How do you grip a protein surface where hydrophobic side chains sit among charged residues and loop backbone? Covering nonpolar groups generally pays, but stripping water from polar ones costs energy unless they find new partners. That is the problem at this site on a ParB/Sulfiredoxin domain-containing protein from Streptosporangiales.

Target: MSGDATGTTSHDTDHDPYDQVFVLLGWAWDVALAARAAARYPVTRANVSEIGALGALIRIDDDYAETVDLSRPLLAVPLPEVRTPIVIDGWHRIHKARQTGVTELPVIFLDGDDERACRLMGGGIKRRW

Starting minibinder, 76 residues: QAEFFDGLSAETRRLLRAFLAVQQRAALRLKGPRRDEALRQIREYFDIFSSDDKSPEEYREAFEALNEFYPSIDAQ

A model of the two together, with the target as the first chain:
């Protein structure tokens, strides 16, 4: 589960920006779309200290973080403008891993085409959501 | 204590500076007072994230301000 709200389905639309969008420094991604694309990719592993470098800057609900399932793979996208992968789903899992001494987590890395398809804003892109 | 510094490594500060460099390129496309204000704010954030002596809360406050500021530039 992403570290976000528990939105119920709105009828007729797939627009629930609070449940399914990750926003960072002027970029935004459709997490639900990214999660659907992730089914085509292998699960790999990443070092928490490396993949989670921005973690101190992500708002975390400590109580919620205690409940997350570390076996659910993180979702990460490439961000060539900054030359780094960005985790767009799983920051509470990263937080829990750090608090409990877990040094690696499962992760799915999308390629650049799927990142761009999921990108809602940033790098000159601006889509409605 | 180690928790005091857990939140913001040198690598994290470097990544934030990389985001600011992208933001600076975007700000150069603005005009007049908006451009001047954006570049001034970007320089201020760049100086904060170039420092290694800020507290985690100081970095967090600067990041939150930057995160709110950045979308207003990109909305142009």
């Amino acid at each position: 589960m992403s570290g976000d709200a528990t939105g119920t389905t709105s009828h007729d639309t797939d627009h629930d920006p609070y449940d399914q969008v990750f926003v960072l420094l002027g970029w935004a991604w459709d997490v639900a779309l990214a999660a659907r694309a992730a089914a085509r990719y292998p699960v790999t592993r990443a070092n928490v200290s490396e993949i989670g470098a921005l973690g101190a800057l992500i708002r975390i609900d400590d109580d919620y973080a205690e409940t997350v399932d570390l076996s659910r793979p993180l979702l990460a996208v490439p961000l060539p403008e900054v030359r780094t992968p960005i985790v767009i789903d799983g920051w509470h899992r990263i937080h829990k891993a750090r608090q409990t001494g877990v040094t690696e987590l499962p992760v799915i890395f999308l390629d650049g085409d799927d990142e761009r398809a999921c990108r809602l804003m940033g790098g000159g892109i601006k889509r409605r959501w | 204590q180690a928790e005091f510094f857990d939140g913001l490594s040198a690598e994290t500060r470097r990544l934030l500076r990389a985001f600011l460099a992208v933001q600076q390129r975007a700000a150069l496309r603005l005009k007049g007072p908006r451009r001047d204000e954006a570049l001034r704010q970007i320089r201020e954030y760049f100086d904060i994230f170039s420092s290694d002596d800020k507290s985690p809360e100081e970095y967090r406050e600067a990041f939150e301000a930057l995160n709110e500021f950045y979308p207003s530039i990109d909305a142009q």

All structures and outcomes here are computed predictions, and none comes from an assay. Each variant makes its substitutions in the best design so far.

## Variant 1: E11Q+R60V+N67Y

Introduced together, E11Q+R60V+N67Y are predicted to impair binding severely and are dropped. The binder's Asn67, in helix 3, rests against target Leu25 and hydrogen-bonds to its backbone, while the other two positions make little contact. Tyrosine may not fit that arrangement, but the variant cannot be placed reliably, and no substitution is tested alone.

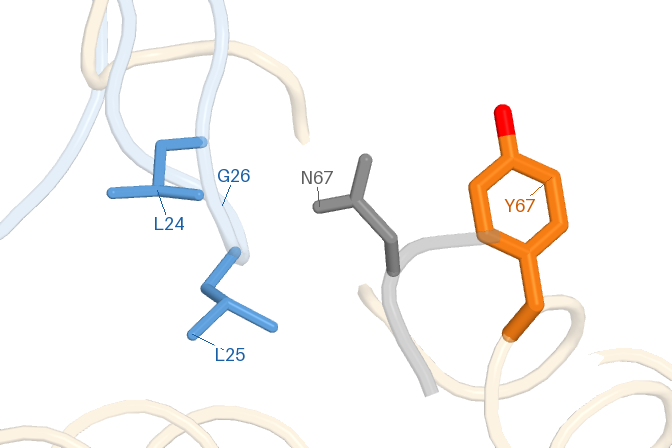
N67Y laid onto the earlier pose, with the old side chain gray, the new one orange, and target Leu24, Leu25 and Gly26 blue. These views use one predicted model apiece and draw its polar contacts as dashes; a bond that most other predictions lack is treated as absent in the text.

## Variant 2: L8I+L16Y+F19W

The binder bearing L8I+L16Y+F19W is expected to engage far less tightly than the best design so far. Its original Leu8 and Leu16 cover target Leu57, while Phe19, in helix 1, nestles among target Leu25, Trp27, Leu79, Val82 and Ile86. No dependable binding mode remains, perhaps because bigger, more polar rings crowd this hydrophobic patch.

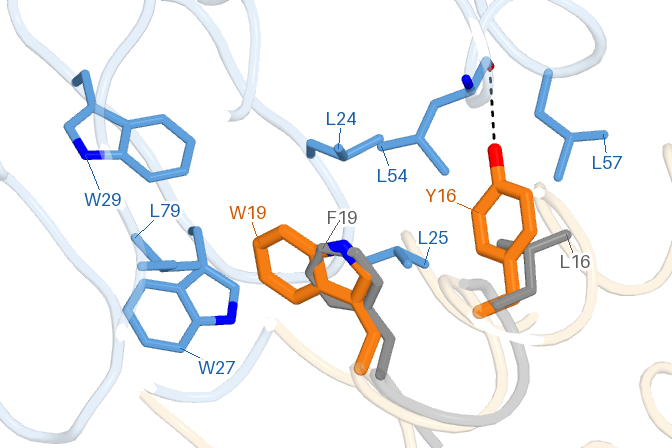
F19W and L16Y with target Leu25, Trp27, Leu54 and Leu57.

## Variant 3: F19W

Against the best design so far, F19W alone loses on predicted binding. The binder's placement becomes uncertain, suggesting that the bulkier indole fits poorly where phenylalanine sits. The loss is smaller than in variant 2, so L8I, L16Y or both probably add damage there.

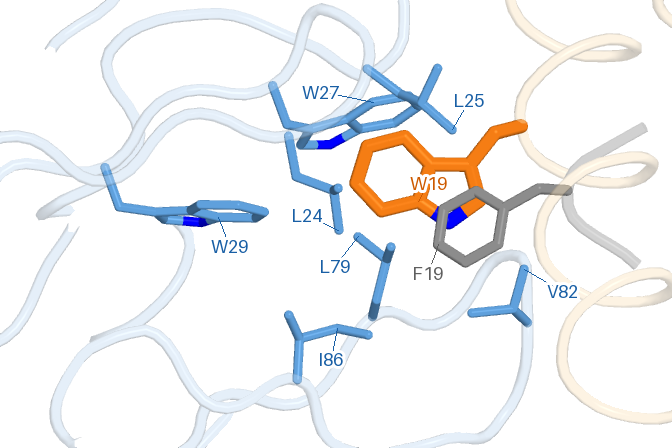
F19W among target Leu25, Trp27, Leu79, Val82 and Ile86.

## Variant 4: E11S+T12Y+F19G

In modelled binding, E11S+T12Y+F19G makes the binder far inferior, with no trustworthy complex. Glycine removes the Phe19 ring and tends to destabilize helices, while T12Y replaces a threonine that hydrogen-bonds to the backbone of target Ala53. Either could be costly.

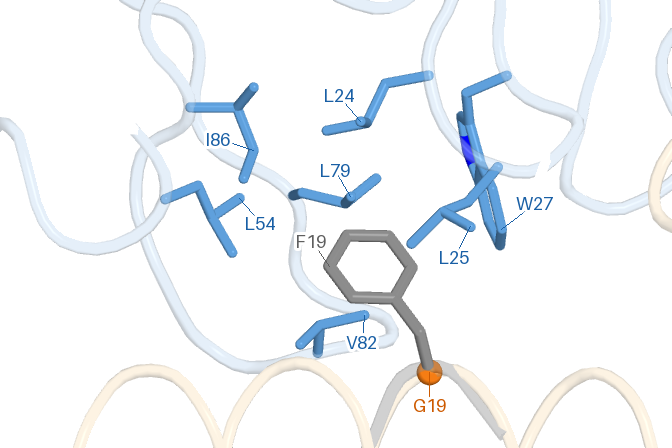
F19G laid onto the earlier pose, with target Leu25, Trp27 and Val82.

## Variant 5: T12A+R13K+V22L

The thing to know about T12A+R13K+V22L is that it greatly weakens the predicted interaction. In helix 1, the binder's Thr12 meets target Ala53 and Leu57, its Val22 meets target Trp27 and Glu81, and its Arg13 has no lasting partner. The variant finds no convincing position, so contacts cannot identify the cause.

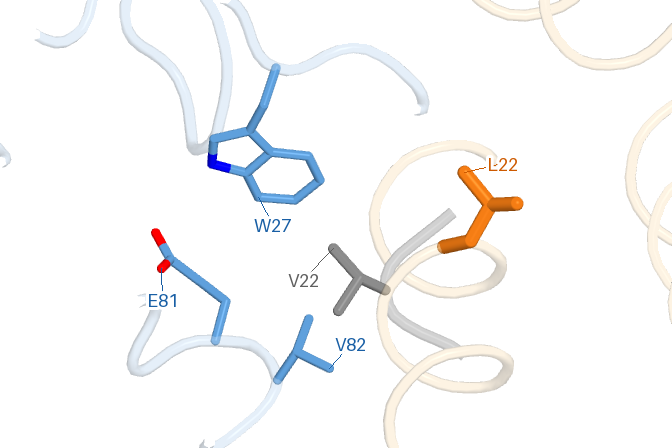
V22L laid onto the earlier pose, beside target Trp27, Glu81 and Val82.

## Variant 6: G7L+R60F+A75Y

The G7L+R60F+A75Y variant keeps about the same predicted affinity and is not adopted. The binder's new Leu7 and Phe60 only graze target Ala56, and position 75 trades a backbone hydrogen bond to target Lys126 for contact with target Gly124. Extra bulk seems to buy little with such glancing contact.

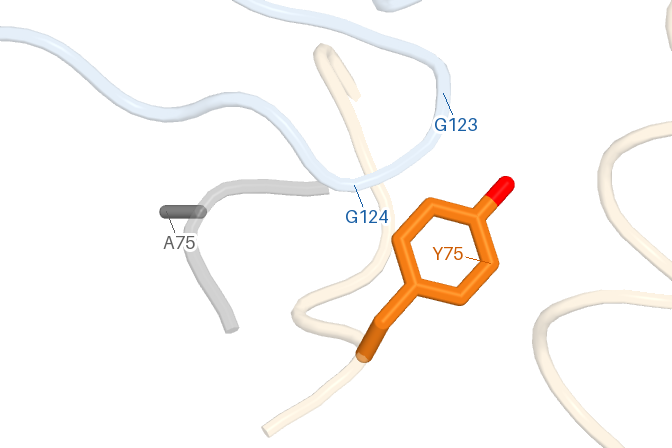
A75Y near target Gly123 and Gly124, with the old binder laid onto the new pose.

## Variant 7: E11V

Introduced into this binder, E11V has essentially no effect on computed binding and is left out. Glutamate and valine both just brush target Ala53, which may explain the indifference. A new contact between binder Asn67 and target Leu24 brings no evident benefit.

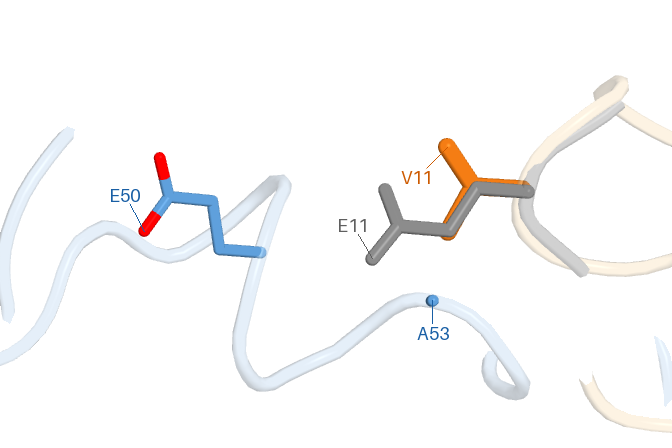
E11V beside target Glu50 and Ala53.

## Variant 8: R60K

The binder bearing R60K is predicted to hold about as tightly as the best design so far, which stays. Both side chains are positive, and neither engages the target consistently. Elsewhere, binder Ala18 gains contact with target Val82, while binder Phe63 loses target Leu24.

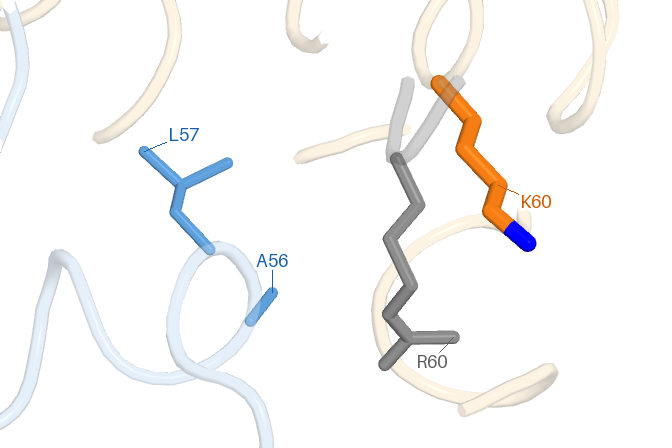
R60K near target Ala56 and Leu57.

## Variant 9: L15A

L15A loses to the best design so far on predicted binding. The binder's Leu15 lies against target Leu54, and with alanine the complex is no longer well defined. A methyl group is probably too short to maintain that hydrophobic contact.

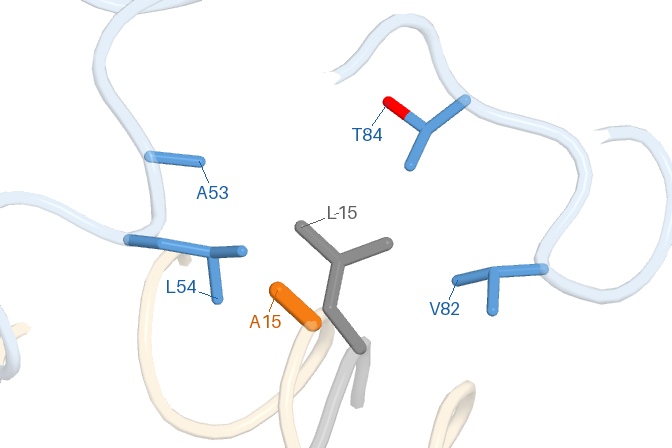
L15A with target Ala53, Leu54, Val82 and Thr84.

## Variant 10: V22R+R25N+R60L

V22R+R25N+R60L is expected to make a far inferior binder, so the starting design still stands. Arginine at binder position 22 might seem a partner for target Glu81, but it also brings charge and bulk beside target Trp27. R25N meanwhile removes a positive charge near that glutamate. Without a reliable placement, both explanations remain guesses.

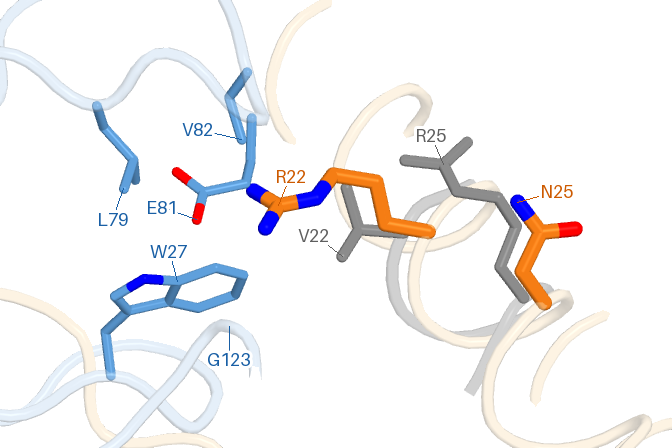
V22R and R25N laid onto the earlier pose, near target Trp27, Glu81 and Val82.

## Variant 11: E64D+N67Q+Y70S

E64D+N67Q+Y70S greatly strengthens the predicted interaction and becomes the best design so far. Along binder helix 3, Asp64 preserves the salt bridge to target Arg59. Gln67 keeps its contact and backbone hydrogen bond with target Leu25 while also reaching target Leu24, and the small Ser70 still touches Leu25.

Helix 1 gains too: binder Leu16, Ala18 and Phe19 pick up target Leu54, Val82 and Leu24, respectively. A longer amide and less bulk nearby may let both helices settle closer, though the credit belongs to the whole set.

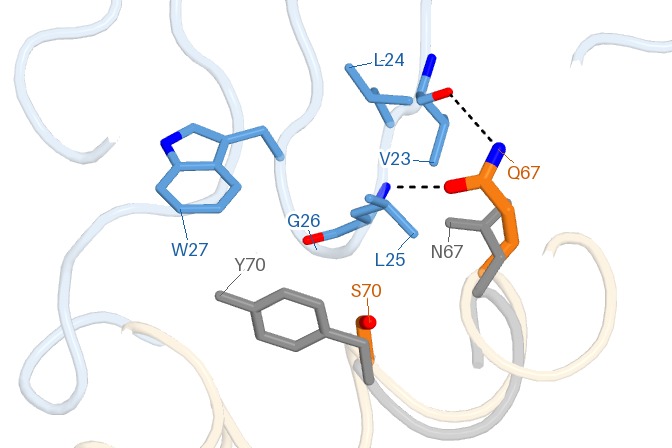
N67Q and Y70S along the target stretch from Val23 to Trp27.

## Variant 12: L66I

The L66I variant loses predicted affinity and is dropped. Isoleucine still meets target Leu25, but binder Phe19 loses target Leu24. Branching closer to the backbone may disturb the neighbouring packing.

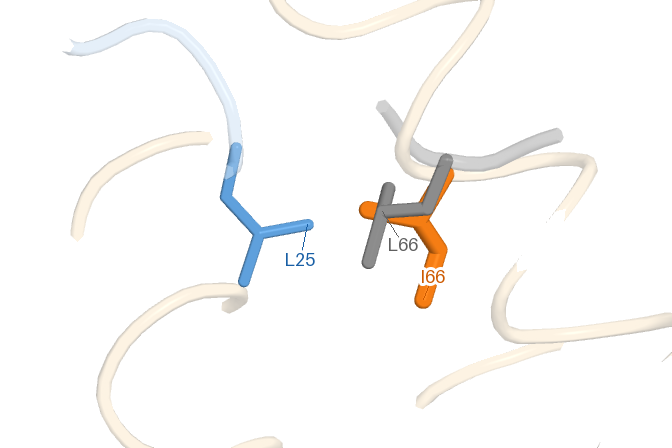
L66I beside target Leu25.

## Variant 13: R14Q+L16T+F19M

Introduced together, R14Q+L16T+F19M sharply impair modelled binding. The binder's Met19 retains target Leu24, Leu25 and Trp27 but gives up Leu79, Val82 and Ile86. Its Thr16 only skims target Leu54 and Leu57, and position 14 loses its faint contacts. Thinner coverage of the hydrophobic patch is the likely cost.

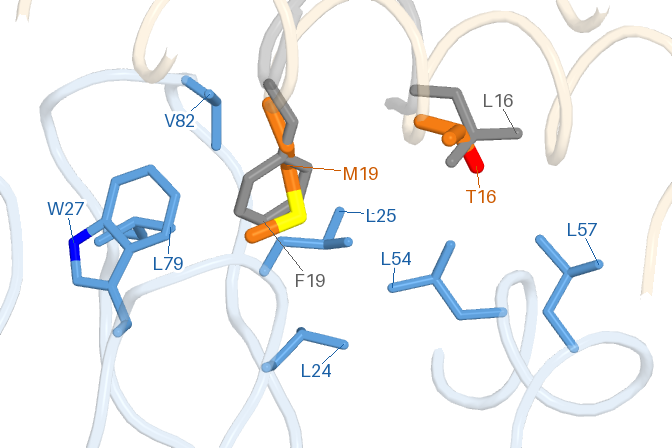
F19M and L16T with target Leu25, Trp27, Leu54, Leu57 and Val82.

## Variant 14: L66D

The binder bearing L66D is predicted to engage far less tightly, with no clear binding mode. Its Leu66 covers target Leu25, where a carboxylate would presumably shed water without compensation. Together with L66I, this suggests that both hydrophobicity and shape matter here.

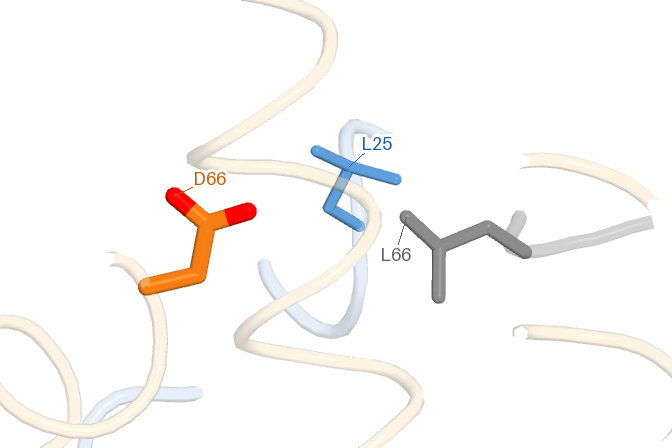
L66D laid onto the earlier pose, beside target Leu25.

## Variant 15: T12A

Against the best design so far, T12A wins on predicted binding and is carried forward. A hydrogen bond to the backbone of target Ala53 gives way to simple packing against that residue. Alanine favors helices and has no hydroxyl to desolvate, which may outweigh the lost bond. Variant 5's loss therefore probably reflects its other substitutions or its different background.

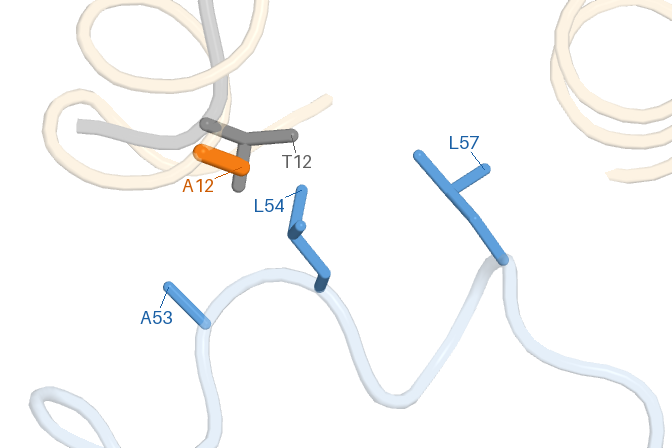
T12A with target Ala53, Leu54 and Leu57.

## Variant 16: F4Q+L8F+L15H

In computed binding, F4Q+L8F+L15H makes the binder far inferior. Binder position 4 remains unengaged, Phe8 keeps target Leu57, and His15 keeps target Leu54 and Thr84. However, binder Leu16 loses target Leu54, and binder Phe19 loses target Leu24 and Ile86. The new rings may nudge helix 1 out of its seat.

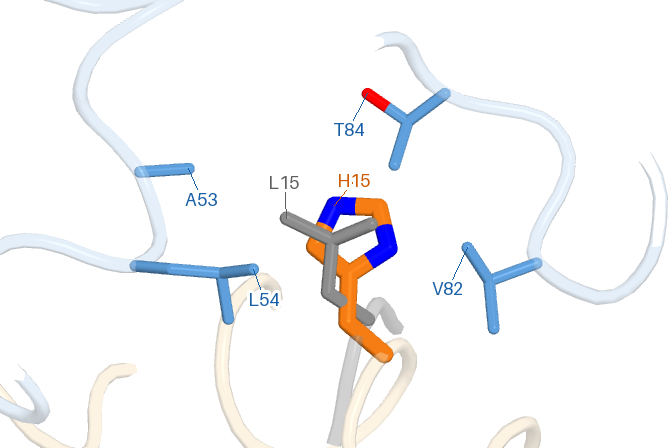
L15H among target Ala53, Leu54, Val82 and Thr84.

## Variant 17: P71F+D74A+A75L

P71F+D74A+A75L strengthens the predicted interaction and is kept. The old residues at this end of helix 3 hardly reach the target, whereas each replacement meets target Met121. Binder Phe71 also contacts target Val23, binder Ala74 sits against target Gly26, and the backbone of binder Leu75 hydrogen-bonds to target Lys126. This added nonpolar patch apparently outweighs binder Phe63 losing target Leu24. Removing proline may also steady the helix.

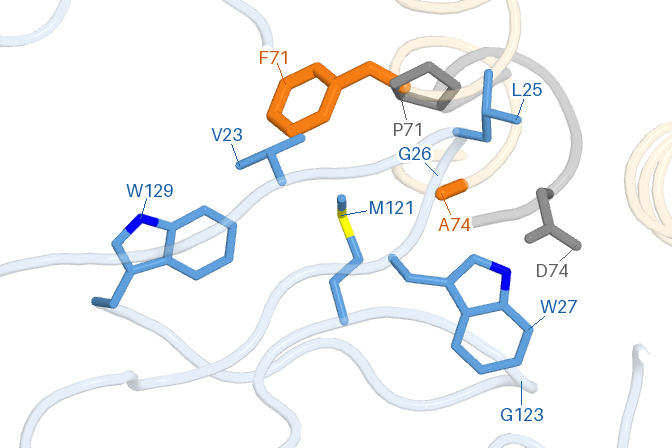
P71F and D74A with target Val23, Gly26, Met121 and Trp129.

## Variant 18: R25Y+F63M+L75F

The R25Y+F63M+L75F variant loses predicted affinity and is dropped. Binder Met63 preserves contact with target Leu25 and Leu57, but neither new aromatic residue finds a stable partner. Binder positions 74 and 75 let go of target Met121, the bond to target Lys126 disappears, and binder Val22 leaves target Glu81. New contacts from binder Phe49 and Tyr59 to target Leu57 seemingly cannot compensate.

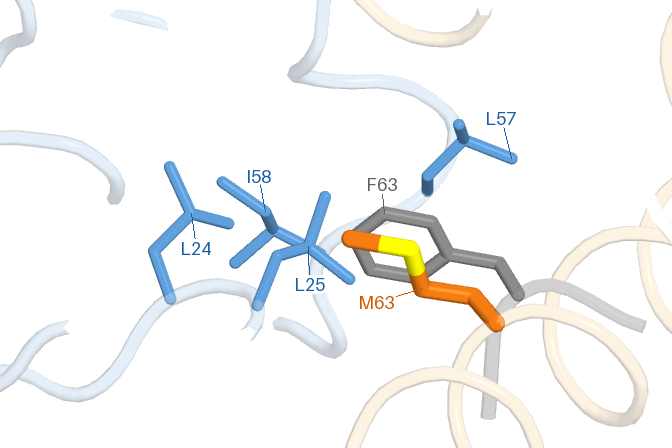
F63M with target Leu24, Leu25, Leu57 and Ile58.

## Variant 19: V22L+P33A+I73L

Introduced into this binder, V22L+P33A+I73L improves predicted binding and is kept. Binder Leu22 retains target Glu81 but not Trp27, while positions 33 and 73 stay off the interface. Binder Leu15 gains target Val82, and binder Leu75 loses target Met121. These contacts don't clearly explain the gain, although replacing proline in helix 2 might help the fold.

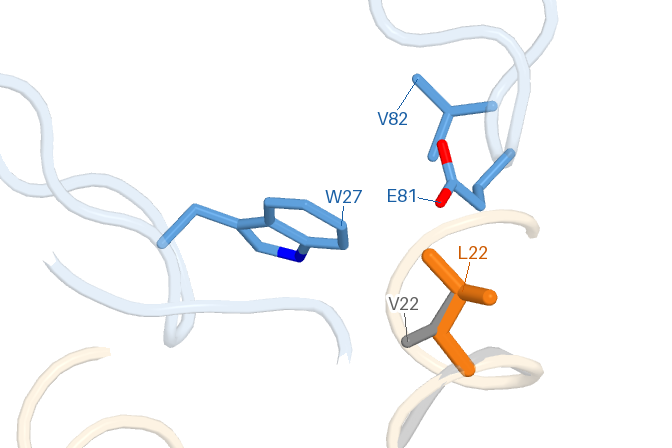
V22L beside target Trp27, Glu81 and Val82.

## What the predictions favor

Variant 19 is the best overall, carrying T12A+V22L+P33A+E64D+N67Q+Y70S+P71F+I73L+D74A+A75L, and is predicted to bind far better than the start.

Final sequence: QAEFFDGLSAEARRLLRAFLALQQRAALRLKGARRDEALRQIREYFDIFSSDDKSPEEYREAFDALQEFSFSLALQ

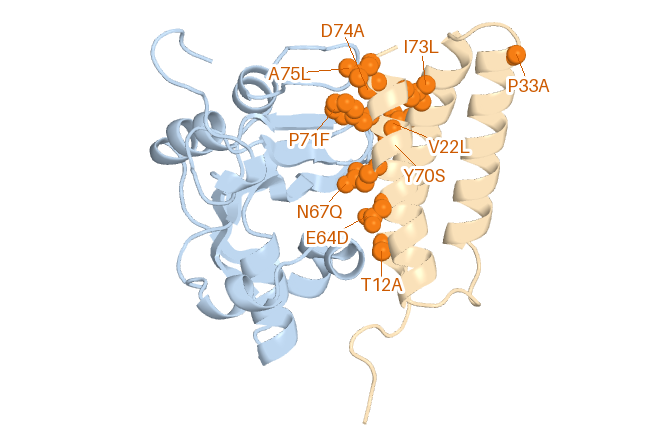
The whole final complex, with the target pale blue, the binder pale orange and side chains that differ from the start as orange spheres.

The predictions favor a closely fitted hydrophobic centre. Binder Phe19 spans the target cluster around Leu25, Trp27 and Val82. Binder leucines at 8, 15 and 16 cover the target's Leu54 and Leu57 patch, and binder Phe63 and Leu66 close over target Leu25.

Around that centre, they favor an acid at binder position 64 for target Arg59, and an amide at 67 for the target's Leu25 backbone, best as Asp64 and Gln67 together with a small Ser70. Alanine suits binder position 12, and a nonpolar helix end with Phe71 and Ala74 extends the interface to target Met121.

Binder positions 11 and 60 tolerate the single substitutions tried. The predictions argue against replacing the binder's Phe19, shortening its Leu15, or putting a negative charge or beta branching at position 66.